Nanobody variants against a DUF3263 domain-containing protein

Our target is a DUF3263 domain-containing protein from Actinomycetes: MAELTDRDRAVLELESRGWRTAGAKEQAIRQELGISATRYYQLLGALLDRPEALAHAPVLVNRLRRVRQSRRDARQ

Our starting binder is this nanobody: QLQLVESGGGLVQAGGSMRLSCAASGTLAAYWVGWHRQAPGKQRELVAKIIVRIIDYDDSVKGRFTISRDNTKNTVYLQMNSLKVEDTAVYYCAARNVFEGDLIYWGQGTQVTVSS

Modelled complex:
């Protein structure tokens, strides 16, 4: 099983925080990771399907997978 | 290009404490920052690393050393407590942007000498 990179761990850590607003989160993404919100969510989306991400942060990954599935169901 | 400058090294008695600083010439956003050390005749080894809020330590220093950073000063610190003679080494700060390439920037090093 491939290990998570420091990049992957940083994305998951930032996602794990309780954000009051989307703006505060996007500001932190820029200030702490130095990337765009678009790039961040692309990386996060790729992480959600990886078993090593689930092993690393099971509560977070399962919650995010449920949110993604709910959005897909709501579009029907 | 990022420049790193270590400071705070010197001579200390075993059991003592010392704080090293690594000042960066620019933002450390997206940077993995690590403290390495190299004792005479040995290979350089990673002691502690930090990216965002993720911190990892080598087992030999866990519980004694604390890495931290101040983003407003672009500075990373290594607080070293309960120092042992085997901690004697040149300590180097290193940084790598985890979203861009594999280039590692190194400081010039600072000597830490622990006397018994």

Every structure and binding outcome you will meet here is predicted by computation, and none is measured.

1. According to the prediction, p.Arg53Gly + p.Asp56Arg makes the binder no better or worse at holding the target. Both positions, numbered sequentially along the chain, sit in the binder's CDR2 loop. Arg53 rests against target Glu13 and the similarly charged Arg17, whereas glycine offers a backbone hydrogen bond to Glu13. Binder Asp56 forms a salt bridge with target Arg9 but lies near the negative target Asp6; arginine instead puts positive charge beside Arg9. Gains and losses may cancel, and we keep the starting design.

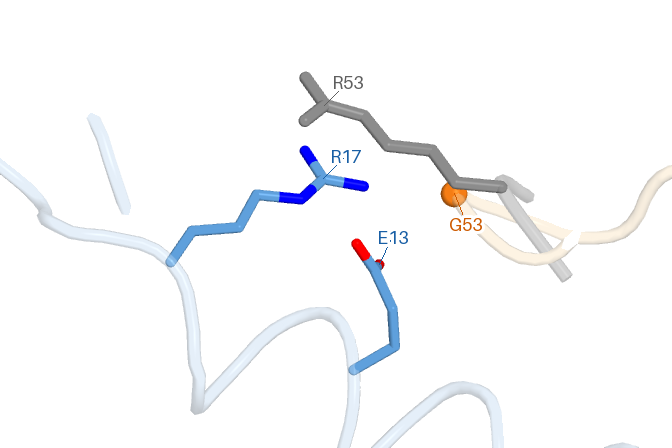
Here is p.Arg53Gly near target Glu13 and Arg17, with the old side chain gray, the new one orange and target residues blue. Throughout, dashed lines are the polar contacts of just the one model drawn; the discussion ignores those that don't recur across predictions.

2. With p.Val52Ile + p.Asp56Ser, predicted binding is diminished. Binder Val52, also in CDR2, only grazes target Ala10, Glu13, Arg17, Glu32 and Leu33. Isoleucine adds bulk there, while serine removes the charge that pairs with target Arg9. The model cannot place this variant reliably, and we cannot tell which mutation is responsible. Neither is kept.

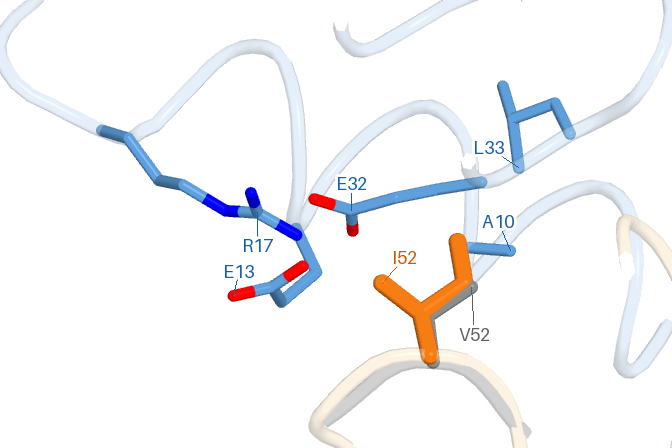
We see p.Val52Ile among target Ala10, Glu13, Arg17, Glu32 and Leu33.

3. Against the best design so far, p.Lys49Tyr + p.Ile51His is predicted to leave us a far poorer binder. In CDR2, Lys49 forms a salt bridge with target Asp6, and Ile51 lies against target Asp6 and Ala10. Losing the positive charge could hurt, as could putting a polar ring where a hydrophobic chain sits. With no trustworthy pose, these remain guesses, and we drop the pair.

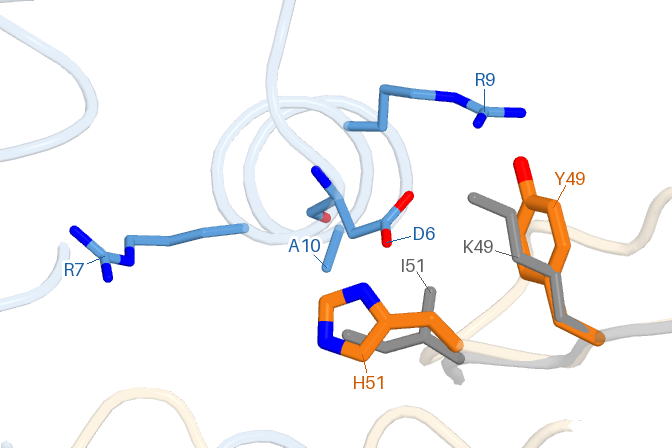
The p.Lys49Tyr + p.Ile51His variant is laid onto the earlier design's pose, beside target Asp6, Arg7, Arg9 and Ala10.

4. Per the model, p.Ile51Trp appears to compromise binding severely. This time a single mutation is responsible. No convincing complex emerges, but a reasonable inference is that the space binder Ile51 occupies, against the target helix at Asp6 and Ala10, cannot take tryptophan's broad rings. Isoleucine stays.

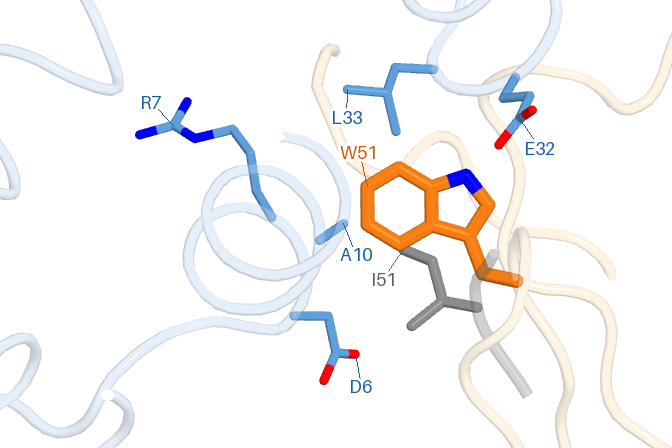
This view shows p.Ile51Trp with target Asp6, Arg7, Ala10, Glu32 and Leu33.

5. All told, the p.Ile51Glu + p.Phe99His variant is expected to bind much more weakly. Its placement is uncertain, so we reason from the old contacts. Glutamate at binder position 51 would bring negative charge up to target Asp6. In CDR3, Phe99 nestles among target Arg7, Leu33, Ile35 and Leu43, a largely hydrophobic patch that probably suits histidine less well. Either could explain the loss, and we keep neither.

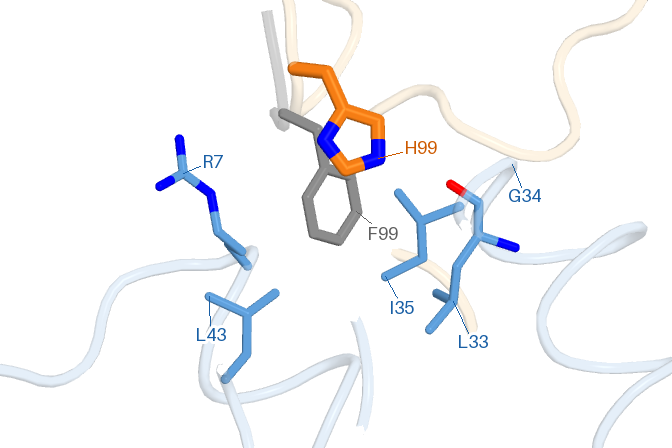
Here p.Phe99His is laid onto the earlier design's pose, among target Arg7, Leu33, Gly34, Ile35 and Leu43.

6. According to the prediction, p.Ile51Leu leaves the binder's hold on the target about the same. Leucine touches target Asp6 and Ala10 just as isoleucine does, although binder Ala30 loses contact with target Leu33. The position seems to tolerate different branching when size and hydrophobic character are preserved. We continue from the starting design.

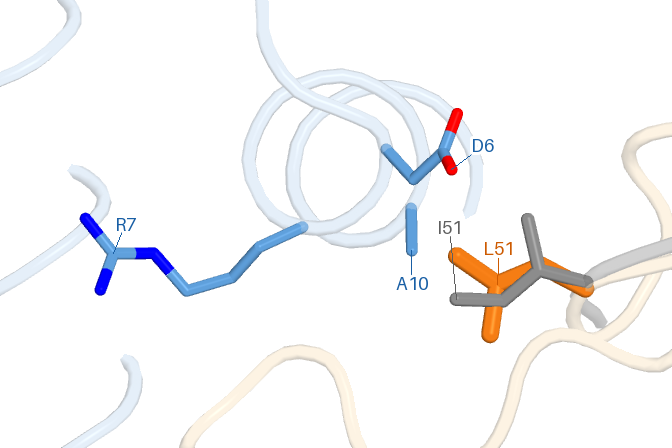
We see p.Ile51Leu beside target Asp6, Arg7 and Ala10.

7. With p.Arg53Leu + p.Asp56Ser, computed binding is greatly diminished, and no dependable pose emerges. Leucine would present a purely hydrophobic side chain to the charged target Glu13 and Arg17, and serine cannot keep the salt bridge to target Arg9. Yet trial 1 replaces the same binder residues without a net cost, so the choice of replacements seems to matter. We discard the pair.

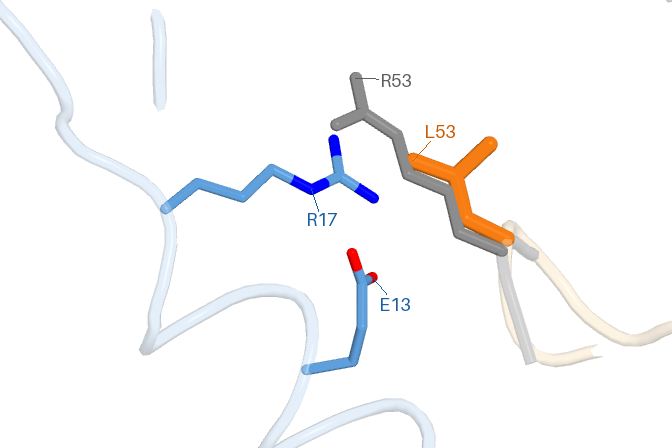
This view shows p.Arg53Leu with target Glu13 and Arg17.

8. Against the best design so far, p.Trp32Lys + p.Ile51Leu is predicted to give a better binder. In CDR1, Trp32 hardly reaches target Asp6, whereas lysine lies against it and forms a salt bridge, while binder Arg96 loses its own bridge to that aspartate. Binder Leu51 retains the contacts with target Asp6 and Ala10. Since leucine alone is neutral in trial 6, the gain probably comes from position 32. We carry both mutations forward.

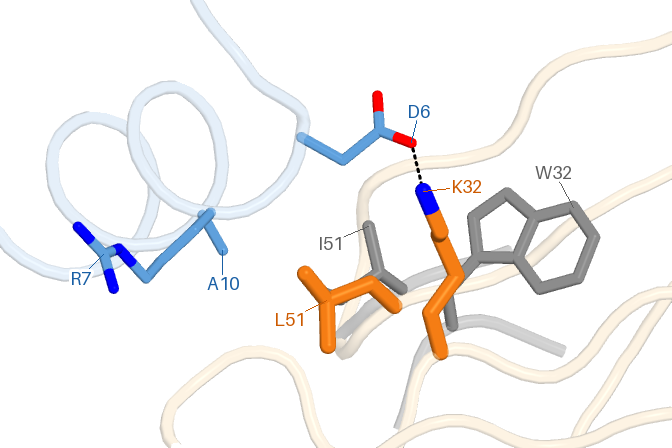
Here is p.Trp32Lys + p.Ile51Leu beside target Asp6, Arg7 and Ala10.

9. Per the model, p.Ile54Tyr + p.Phe99Asp appears to compromise binding badly. Ile54, in CDR2, lies along target Arg9, Ala10 and Glu13, where tyrosine may be too bulky. Aspartate at binder position 99 would replace an aromatic ring with a small charged group beside target Leu33, Ile35 and Leu43. We have no reliable structure and cannot separate the effects, so both mutations are set aside.

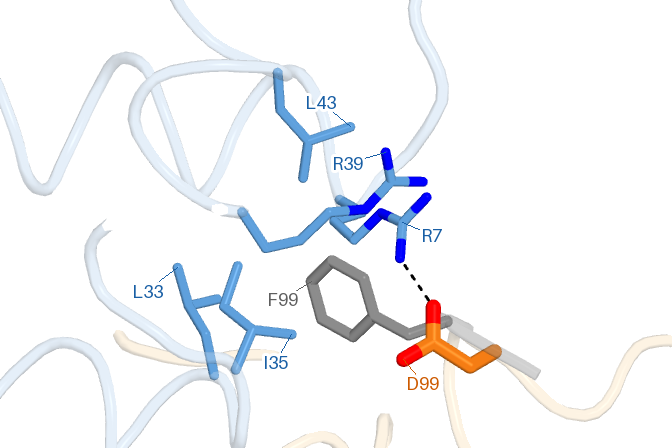
We see p.Phe99Asp among target Arg7, Leu33, Ile35, Arg39 and Leu43.

10. All told, the p.Asp56Glu variant is predicted to bind far more strongly. Binder Asp56 pairs with target Arg9 while sitting near the like-charged target Asp6, but the longer glutamate has no consistent partner in this model. Elsewhere, binder Ala29 and Ala30 gain contact with target Glu32 and Leu33, respectively, while binder Lys49 and Arg53 lose salt bridges to target Asp6 and Glu13. Relief of repulsion may contribute, but the contacts do not explain so large a gain. Glu56 is carried forward.

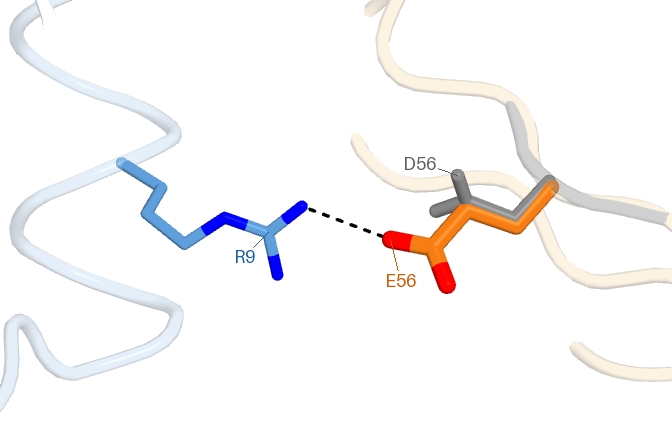
Here is p.Asp56Glu near target Arg9, with the old binder laid onto the new pose.

11. According to the prediction, p.Ala29Leu + p.Arg53Asp makes the binder far worse at holding the target. In CDR1, Ala29 touches only target Glu32, while leucine also reaches target Glu13, Leu14 and Leu33. But the whole binder shifts, and its Ala30 loses a backbone hydrogen bond with target Glu32. Binder position 53 leaves target Glu13 and Arg17 and merely brushes target Arg9 and His56. Extra contact at one residue need not improve an interface, and we drop both mutations.

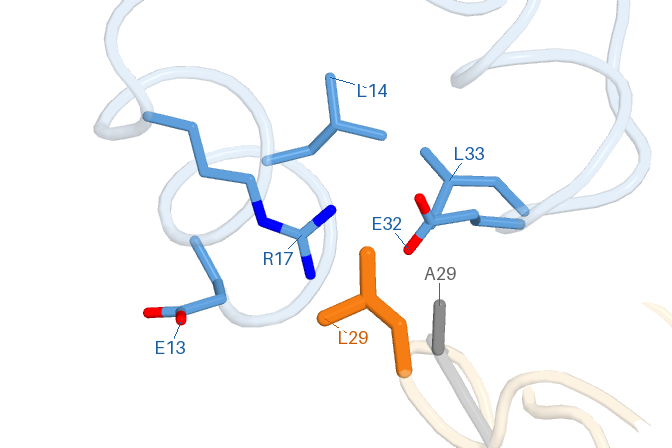
The old binder is laid onto the new pose to show p.Ala29Leu with target Glu13, Leu14, Arg17, Glu32 and Leu33.

12. With p.Ala29Ser + p.Arg53Ser, modelled binding is sharply diminished. Binder Ser29 exchanges alanine's packing against target Glu32 for a hydrogen bond to the backbone of target Gln31. Binder Ser53 hydrogen-bonds to target Glu13 and Arg17, the residues that arginine lies against. These contacts look reasonable and do not explain the loss; perhaps the new bonds do little more than replace bonds to water. Neither serine is kept.

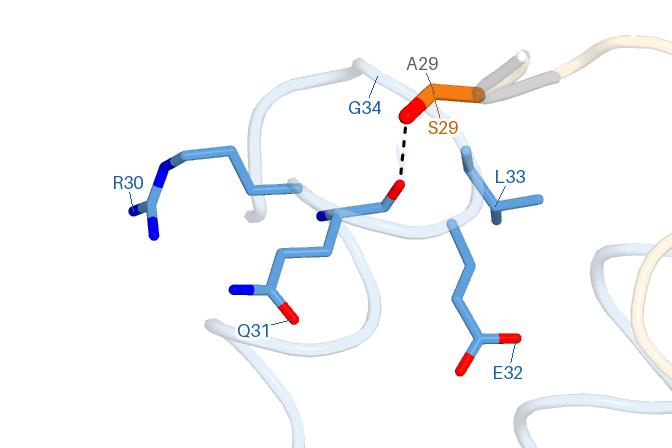
This view shows p.Ala29Ser with target Arg30, Gln31, Glu32, Leu33 and Gly34.

13. Against the best design so far, p.Lys32Tyr is predicted to leave binding essentially unchanged. Tyrosine gives up the salt bridge to target Asp6 but still rests against that residue, and it hydrogen-bonds to target Arg9, where lysine brings a like charge. So close contact with Asp6 plus a polar interaction may matter more than positive charge itself. We stay with Lys32.

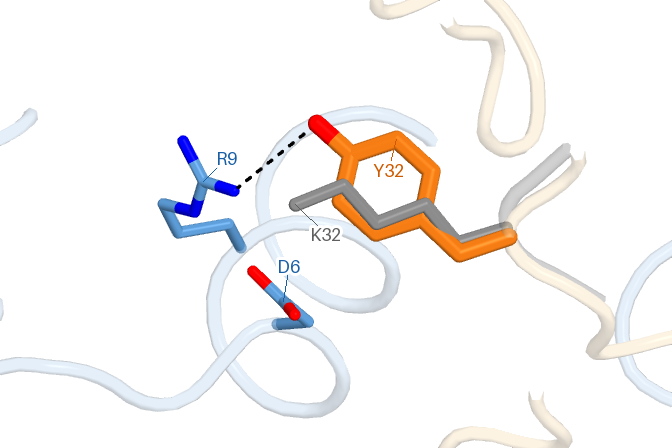
We see p.Lys32Tyr beside target Asp6 and Arg9.

14. Per the model, p.Ala30Gly + p.Val52Leu appears to boost binding. In CDR1, Gly30 keeps the backbone hydrogen bond with target Glu32 and replaces alanine's packing against target Leu33 with another backbone bond, perhaps helped by glycine's flexibility. Binder Val52 touches target Ala10 and Glu13, whereas leucine reaches a wholly hydrophobic group, target Ala10, Leu14 and Leu33. Binder Phe99 also gains a backbone hydrogen bond to target Arg39. We cannot divide the credit, and both mutations go forward.

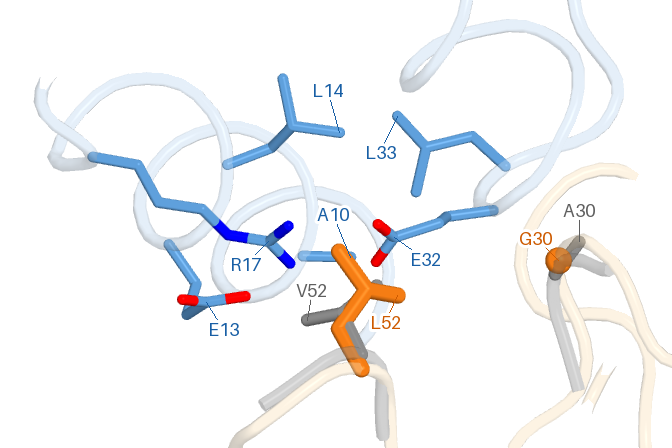
Here is p.Ala30Gly + p.Val52Leu among target Ala10, Glu13, Leu14, Arg17, Glu32 and Leu33.

15. All told, the p.Glu56Gln + p.Val98Gln variant is expected to bind more weakly. In the best design so far, Glu56 now forms a salt bridge with target Arg9, and glutamine finds no lasting contact. In CDR3, Gln98 touches target Asp6 and Arg7 as valine does. Elsewhere, binder Arg96 loses its bridge to target Asp6, though binder Phe99 gains contact with target Val11. The lost charge pairs may contribute, but neither mutation is tested alone. We keep neither.

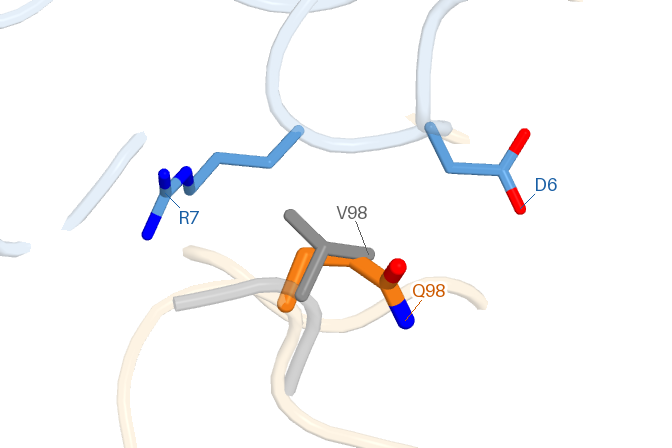
This view shows p.Val98Gln with target Asp6 and Arg7.

16. According to the prediction, p.Glu56Tyr makes the binder no better or worse at holding the target. Tyrosine loses the bridge to target Arg9 and makes no stable contact of its own, while binder Phe99 again picks up target Val11. That bridge therefore seems dispensable, which casts some suspicion on Gln98 in the previous trial. We retain Glu56.

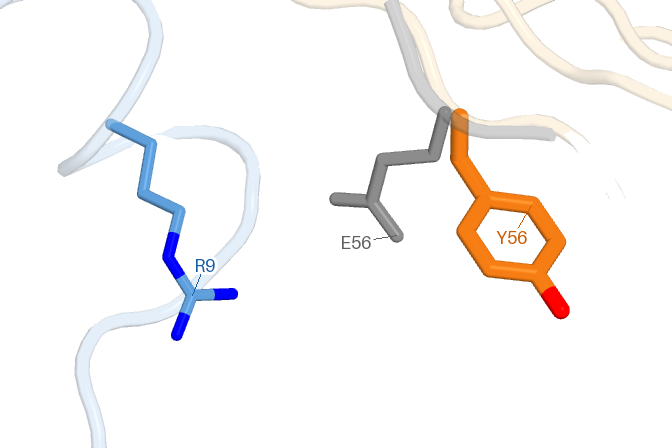
We see p.Glu56Tyr near target Arg9.

17. With p.Gly30Ser, predicted binding is diminished. Serine keeps the backbone bond to target Glu32, but bonds to the backbone of target Leu33 through its side chain instead of its main chain. Binder Ala29 loses contact with target Glu32, and binder Phe99 loses its bond to target Arg39. Even a small side chain may hinder the close approach of the backbones, so Gly30 stays.

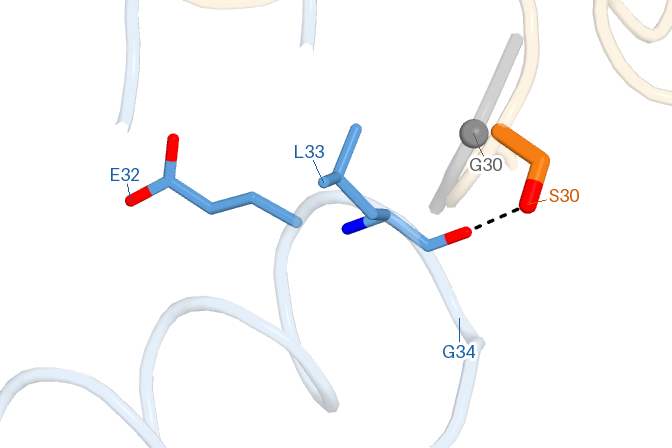
Here is p.Gly30Ser beside target Glu32, Leu33 and Gly34.

The best design overall is the one from trial 14, carrying p.Ala30Gly + p.Trp32Lys + p.Ile51Leu + p.Val52Leu + p.Asp56Glu. It is predicted to bind far better than the start, and its interface is modelled with confidence.

Here is its sequence: QLQLVESGGGLVQAGGSMRLSCAASGTLAGYKVGWHRQAPGKQRELVAKILLRIIEYDDSVKGRFTISRDNTKNTVYLQMNSLKVEDTAVYYCAARNVFEGDLIYWGQGTQVTVSS

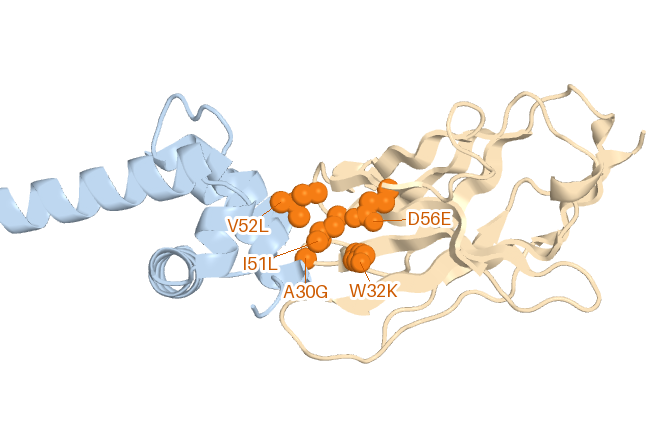
The whole final complex shows the target in pale blue and the binder in pale orange, with side chains that differ from the start as orange spheres.

So what does this target want from a binder? The predictions favor hydrophobic side chains of well-matched size. On the binder, that means leucine or isoleucine at 51 against target Asp6 and Ala10, leucine at 52 toward target Ala10, Leu14 and Leu33, and phenylalanine at 99 among target Arg7, Leu33, Ile35 and Leu43. They also favor small residues in CDR1, with Ala29 against target Glu32 and Gly30 pairing with the target backbone at Glu32 and Leu33.

Along the target's charged helix, they favor lysine or tyrosine at binder position 32 against target Asp6, which binder Arg96 and Val98 also contact. Binder Arg53 and Ile54 cover target Arg9, Glu13 and Arg17. At binder position 56, glutamate does much better than aspartate, although tyrosine serves about as well without a salt bridge.

The clearest things to avoid in the binder, on these predictions, are tryptophan at 51 and serine at 30. Polar replacements at 51, 98 or 99, tyrosine at 49 or 54, serine at 56 and joint changes at 29 and 53 also deserve caution, though that evidence comes only from paired mutations.